# Substitutions at a nanobody's interface with Cas2

The starting design was a 117-residue nanobody modelled against a helix and the neighbouring strands of the CRISPR-associated endoribonuclease Cas2 from Chloroflexota. All structures and binding outcomes described here were computed, and none was measured in an assay.

Target sequence: MLWIVSYDIPNDKRRRKVAKVMEGFGRRAQYSVFECDLTLAKMAQLTKSLKRLINNEEDDVRFYPLNKADVQRVRLLGKAQLNRAKGWYMV

Starting design: QVQLQESGGGLVQAGGSLRLSCKASGIISSTYFLTWYRQAPGKERELVALITGGDTTMTVDSVKGRFTISRDNVQNTVYLEMNNLKPEDTAVYYCNADSIFSEPEYWGQGTQVTVSS

Structure prediction before any mutation:
């Protein structure tokens, strides 16, 4: 299942660690936005890894599920349009 | 504090069906993922199915098409409908609630499912 994972993490060191984790689970779409094709096992691994890193008082992480129909309805403008054939929307 | 209590386990013949329930003693935040795990004798605990606060579901491939996770927010209960049961589904089934934003993580005590051939 495809998930859009976005985060807003003020602390620079913690944000870089989270970004490194996210690179193991998906494709960076924007600075703090990843497109992740997750199995149940990968979702559990990702959430455990993020829980160890985030600060519950300062950080925000959001998970947006996209089914196949939702993927077809995504609109991309600018640079993202040039990469659409290579991203999650080819899967 | 929230407590999770599983029920609905038992002995069933192969090809049969069971519905497991996991009742929470209080309200669990929508930031929690609710997960069914299982543990067969001598094996490590494994993931079975997950449901999000927004009712998005995920299921491990070995039970896909046979098991369905759902919930009733009014009753604070998570369900696992298990169909076409096989002897390899024999395990203690555990309910879990966990969130990256909230403490604590919650576990039920488990319910035994035994599938005879």
């Amino acid at each position: 299942m495809l998930w859009i994972v976005s985060y807003d993490i003020p602390n620079d060191k913690r944000r870089r660690k989270v970004a490194k984790v996210m690179e193991g689970f998906g494709r960076r779409a924007q600075y703090s936005v990843f497109e992740c094709d997750l199995t149940l096992a990968k979702m559990a691994q990702l959430t455990k890894s993020l829980k160890r890193l985030i600060n519950n008082e300062e950080d925000d992480v959001r998970f947006y599920p996209l089914n196949k129909a939702d993927v077809q309805r995504v609109r991309l403008l600018g640079k993202a349009q040039l990469n659409r054939a290579k991203g999650w929307y080819m899967v | 504090q929230v407590q999770l209590q599983e029920s609905g386990g038992g002995l069933v013949q192969a090809g049969g069906s069971l519905r497991l329930s996991c009742k929470a003693s209080g309200i669990i935040s929508s930031t929690y993922f609710l997960t069914w795990y299982r543990q067969a004798p001598g094996k490590e605990r494994e993931l079975v199915a997950l449901i999000t606060g927004g009712d998005t579901t995920m299921t491990v491939d070995s039970v896909k098409g046979r098991f369905t996770i759902s919930r009733d927010n009014v009753q604070n209960t998570v369900y696992l409908e298990m169909n076409n049961l096989k002897p390899e589904d024999t395990a203690v089934y555990y309910c879990n609630a966990d969130s990256i934003f909230s403490e604590p993580e919650y576990w039920g005590q488990g319910t035994q499912v035994t599938v005879s051939s």

Residues are numbered sequentially along each chain, not by an antibody scheme, and belong to the binder unless assigned to the target.

Framework L47, CDR1 F33 and CDR2 L50 lay along the target helix, between its L40 and T47. In CDR2, T56 rested on target M1, W3 and P65, while M58 reached from target W3 to the helix. In CDR3, I100 and F101 gathered around target I54 and V61, and both D98 and E103 formed salt bridges with target K51. Each new design was made from, and compared with, the best so far, called the working design.

## CDR3 and CDR2 on either side of the helix

The first design combined S99A with F101Y and was predicted to impair binding severely. S99 had made a backbone hydrogen bond to target K51, and F101 had packed against target I54, D60 and V61. No reliable pose emerged. The added hydroxyl may have suited that largely nonpolar patch poorly, but the two effects could not be separated.

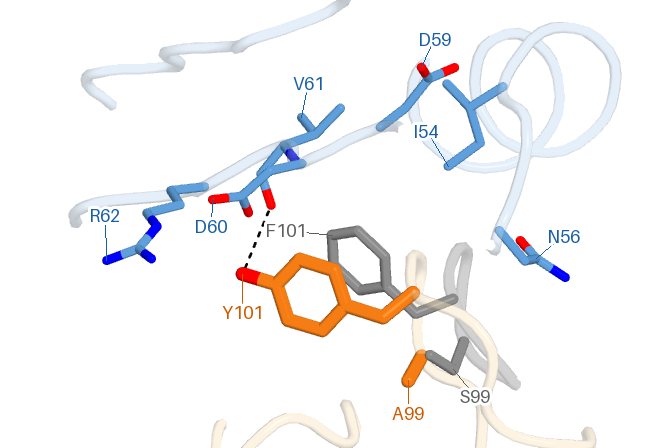
F101Y and S99A with target I54, N56, D60 and V61, showing old side chains in gray, new ones in orange and target residues in blue. Dashes in these pictures mark polar contacts in a single prediction; the text goes by what most predictions agree on, which may be fewer bonds.

L50A with D98N also greatly impaired predicted binding. L50 had covered target L40 and D98 had paired with target K51, so the design gave up hydrophobic bulk and a charge at once. Either loss could explain why it found no convincing placement.

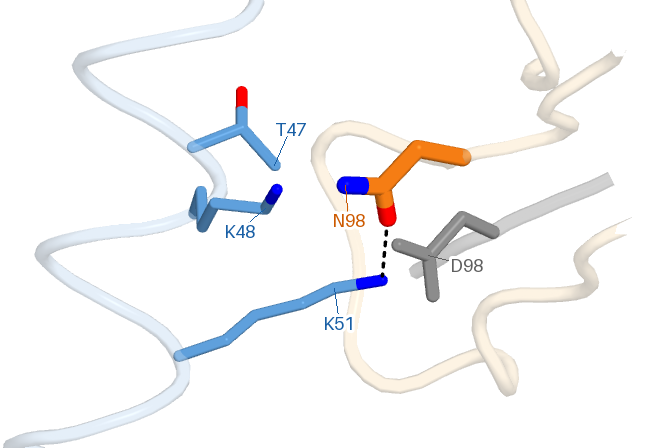
D98N beside target T47, K48 and K51.

D98Q alone was predicted to impair binding sharply, leaving the pose uncertain. Glutamine is longer than aspartate and, like asparagine, neutral, which suggested that the salt bridge to target K51 helped to position CDR3.

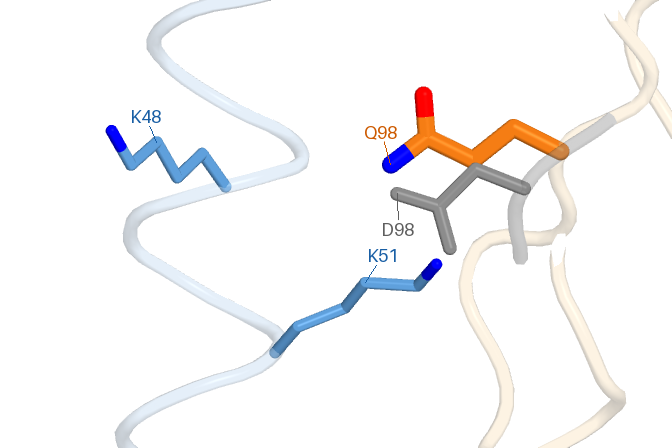
D98Q with target K48 and K51.

In CDR2, T52G caused a large predicted impairment, with no dependable pose. T52 had only grazed target W3, so lost contact explained little. Glycine's flexibility may have unsettled the shape of the loop.

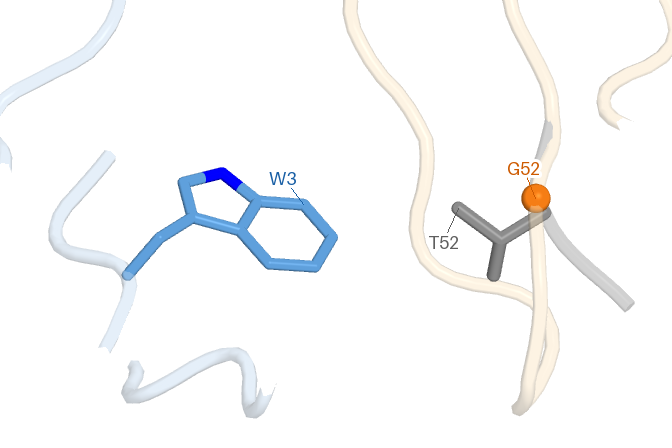
T52G near target W3, with the variant laid onto the earlier pose.

S102E, in CDR3, was predicted to improve binding and was carried into the working design. Both serine and glutamate merely brushed target K51, so these contacts did not account for the gain. Longer-range attraction to the lysine was possible, provided that the carboxylate was suitably placed.

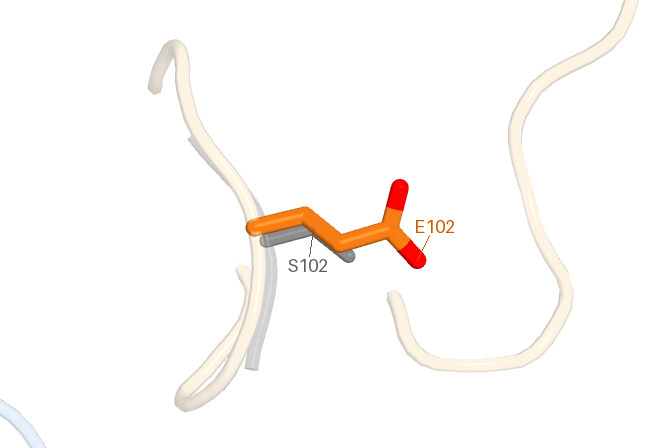
S102E, with no target residue close enough to draw.

With F101K, predicted binding was impaired. Lysine kept the backbone hydrogen bond to target N56 but lost the ring's packing against target I54, N56, D60 and V61. Despite the aspartate there, the site seemed to favor a broad nonpolar surface over a positive charge.

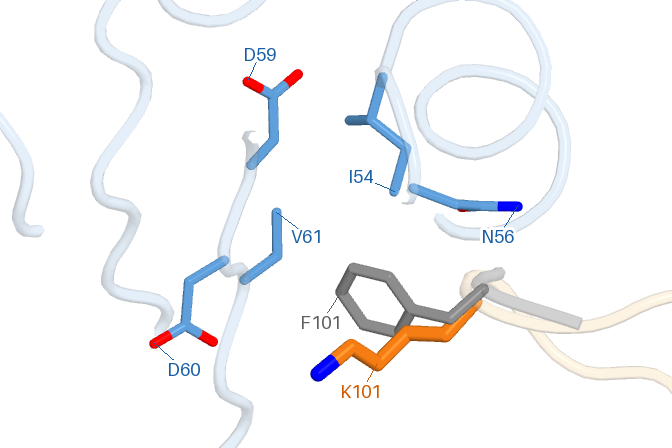
F101K among target I54, N56, D59, D60 and V61.

## CDR1 and the CDR3 residues near target K51

Combining F33M and L34M left predicted binding essentially unchanged. Methionine, also hydrophobic, took over the ring's contacts with target M43 and T47, while position 34 had no lasting contact. L50 gained packing with target M43 and E105 a salt bridge to target K48, but without net benefit, and the pair was not kept.

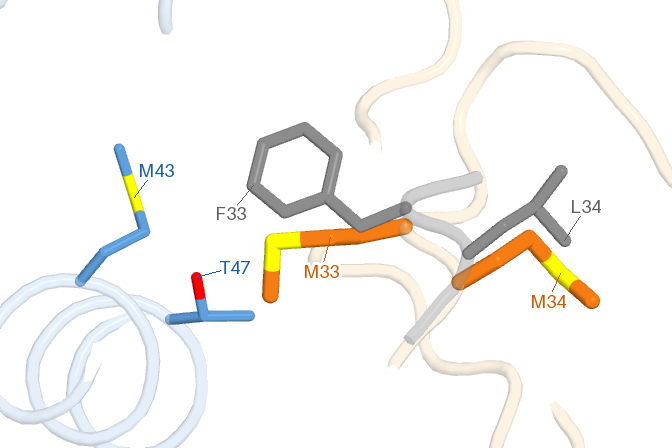
F33M and L34M with target M43 and T47.

E102D was predicted to impair binding heavily. Where glutamate had skimmed target K51, aspartate made a backbone hydrogen bond to target N56. F101 lost its own bond to that residue and its packing on target V61, and E103 exchanged its salt bridge with target K51 for a backbone hydrogen bond. Because charge was conserved, the shorter side chain probably did harm by rearranging CDR3.

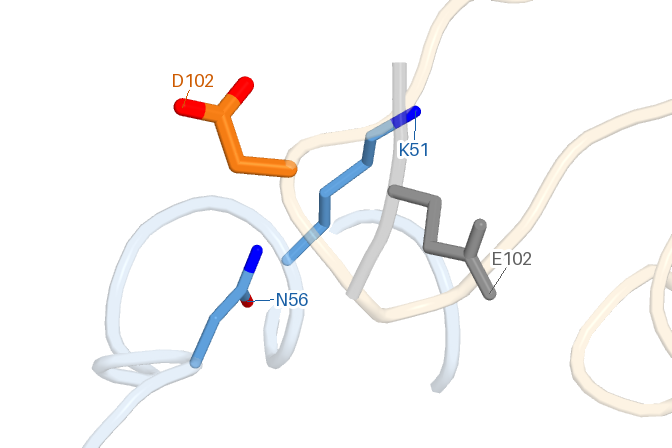
E102D with target K51 and N56, the old binder laid onto the new pose.

On its own, L34M made no appreciable difference to predicted binding and was set aside. Neither leucine nor methionine engaged the target steadily.

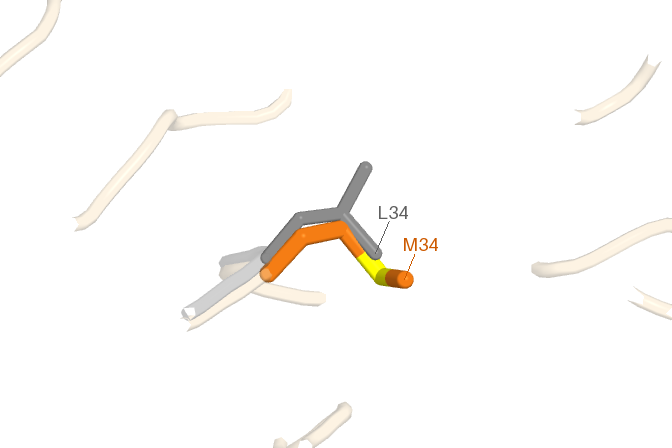
L34M, with no target residue near enough to show.

Pairing F33M with E103K improved predicted binding, and both entered the working design. M33 retained the packing on target M43 and T47. Position 103 traded its salt bridge with target K51 for a backbone hydrogen bond, while S99 lost its bond to that lysine. Elsewhere, D98 and E105 gained salt bridges to target K48, and F101 extended its packing to target D59.

Reversing one charge in this acidic loop may have let the remaining acids engage both target lysines. The earlier neutral result for F33M with L34M pointed toward E103K, but that substitution was never tested alone.

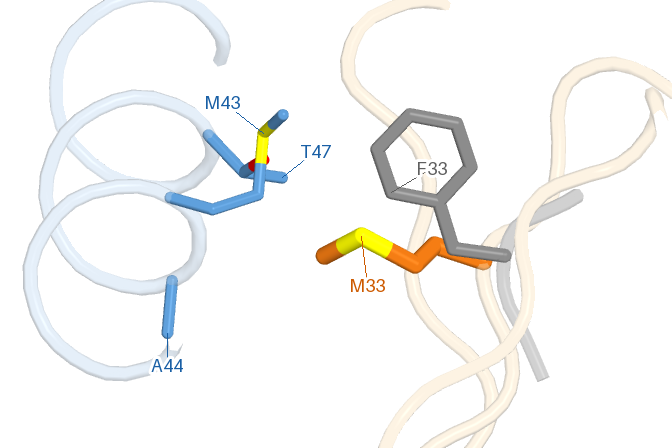
F33M against target M43, A44 and T47.

## CDR2 and the target's strands

T59M had little effect on predicted binding and was not retained. Both side chains made only glancing contact with target L40, consistent with a position at the rim of the interface.

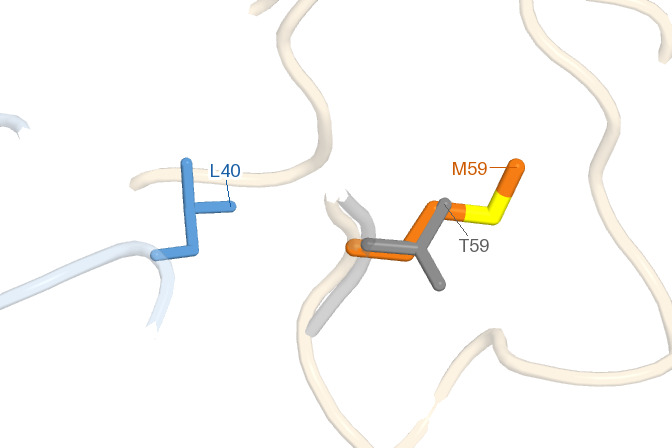
T59M near target L40.

A severe impairment of binding was predicted for T56P. Proline still met target W3 and P65 but lost threonine's contact with target M1. M33 also parted from target M43, M58 from target W3 and D98 from target K48, although S99 regained its backbone bond to target K51. Such scattered changes suggested that proline's constrained backbone had shifted how the nanobody sat.

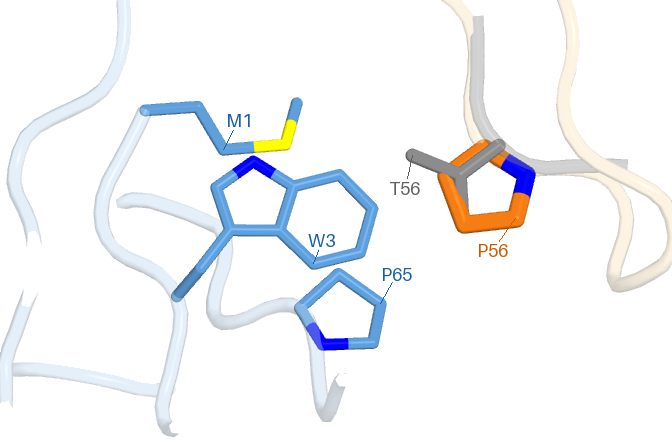
T56P with target M1, W3 and P65.

Together, T52V and F101M were predicted to impair binding greatly. Valine packed on target W3, which threonine had scarcely reached. M101 kept the backbone bond to target N56, but of the ring's broad packing only that with target I54 remained. M33 and M58 both lost target M43, and M58 also lost target L38. Removal of the ring was a plausible cause, as with F101K, though T52V may have contributed.

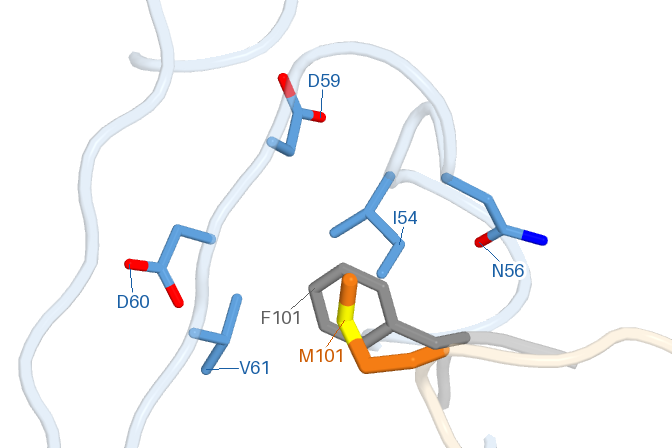
F101M among target I54, N56, D59, D60 and V61.

M58I strongly impaired predicted binding, and no credible pose remained. Methionine had spanned target W3, L38, T39, L40 and M43. Isoleucine is also hydrophobic, but its shorter, branched side chain probably could not follow the same path between strands and helix.

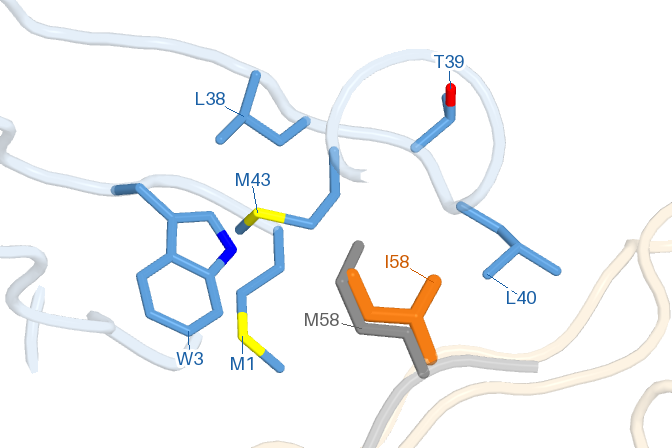
M58I with target W3, L38, T39, L40 and M43.

## The edges of the site and target K48

The design carrying T57I and E102Y was predicted to impair binding. Position 57 remained in marginal contact with target M1, and tyrosine kept the backbone hydrogen bond that E102 by then made to target K51. F101, however, lost target D59. As with E102D, replacing the glutamate may have disturbed its neighbour, but a role for T57I could not be excluded.

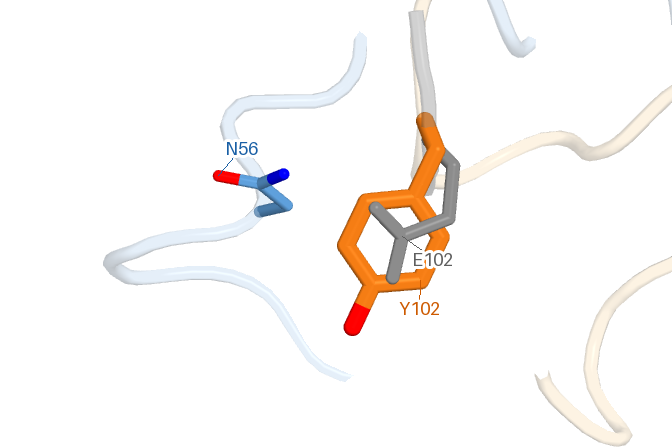
E102Y near target N56.

Predicted binding was also impaired by E105D. Glutamate had formed a salt bridge with target K48, whereas aspartate only brushed target K51, and D98 lost its bridge to target K48 as well. The extra methylene of glutamate apparently supplied the reach that this charged network needed.

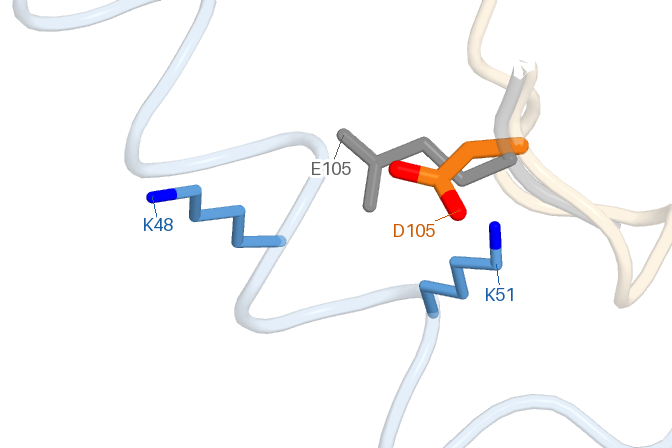
E105D with target K48 and K51.

## CDR2 around target L40 and W3

L50P was predicted to impair binding drastically, and the nanobody could not be placed with confidence. Leucine had covered target L40 and M43. Proline offers less reach and lacks a backbone amide hydrogen, so it may have both removed packing and distorted the strand leading into the loop.

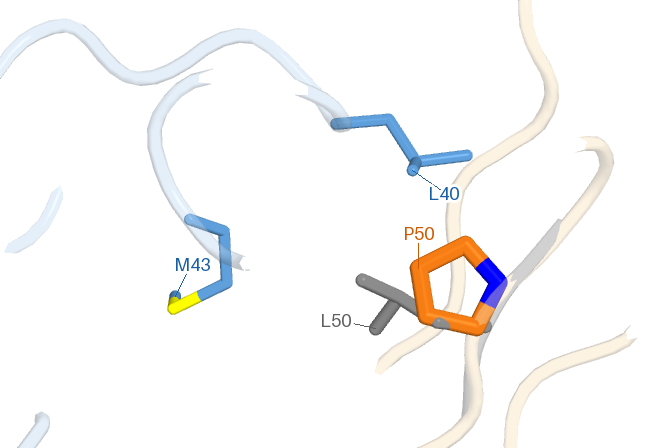
L50P with target L40 and M43, the variant superimposed on the earlier pose.

For M58L with K103D, the predicted impairment was again large, and the pose unresolved. Leucine put a branch where methionine had stretched from target W3 to target M43, recalling M58I. Aspartate restored a negative charge where K103 had made a backbone bond to target K51. Neither substitution could be blamed individually.

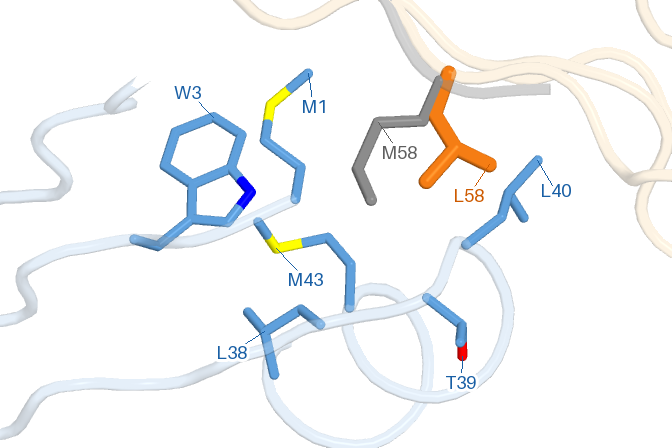
M58L with target W3, L38, L40 and M43, the variant laid onto the earlier pose.

T52K combined with T59L severely impaired predicted binding and yielded no trustworthy pose. The threonines had lightly touched target W3 and L40, respectively. Since position 59 had tolerated methionine, a long, charged residue at position 52 was the likelier cause, though this was not isolated.

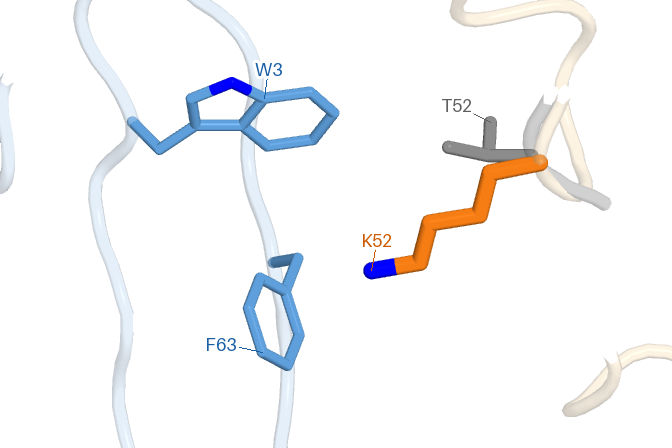
T52K near target W3 and F63, the variant superimposed on the earlier pose.

## The interface as a whole

The best design overall carried F33M, S102E and E103K. It was predicted to bind far better than the starting design, with moderate confidence in the modelled interface.

Final design: QVQLQESGGGLVQAGGSLRLSCKASGIISSTYMLTWYRQAPGKERELVALITGGDTTMTVDSVKGRFTISRDNVQNTVYLEMNNLKPEDTAVYYCNADSIFEKPEYWGQGTQVTVSS

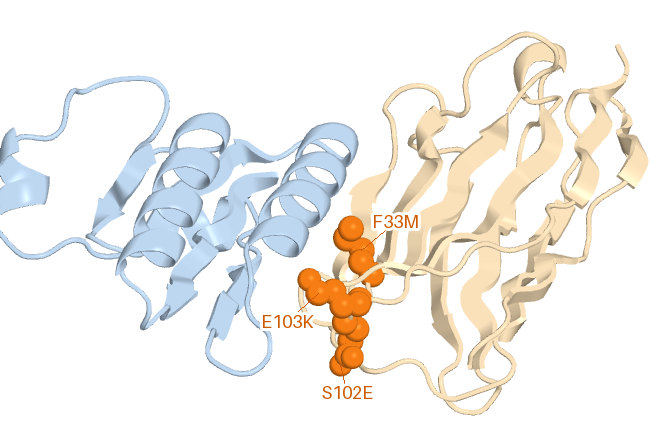
The final complex, with the target in pale blue, the binder in pale orange and the side chains changed by F33M, S102E and E103K as orange spheres.

The predictions favored hydrophobic cover for the target helix, supplied by L47, L50 and methionine or phenylalanine at position 33. Beside it, they favored unbranched M58 between target W3 and M43, and threonines at positions 52 and 56. In CDR3, I100, which was never varied, packed on target T47, L50, I54 and F63, while phenylalanine at position 101 best suited the patch around target I54 and V61.

Target K48 and K51 were best served by precisely placed acids, with D98 bridging both and E105 reaching the former, while E102 and K103 made backbone hydrogen bonds to the latter. Placement appeared to matter more than total negative charge. The predictions argued against neutralizing D98, shortening E102 or E105, branching position 58, replacing F101, or introducing glycine at position 52 or proline at positions 50 and 56.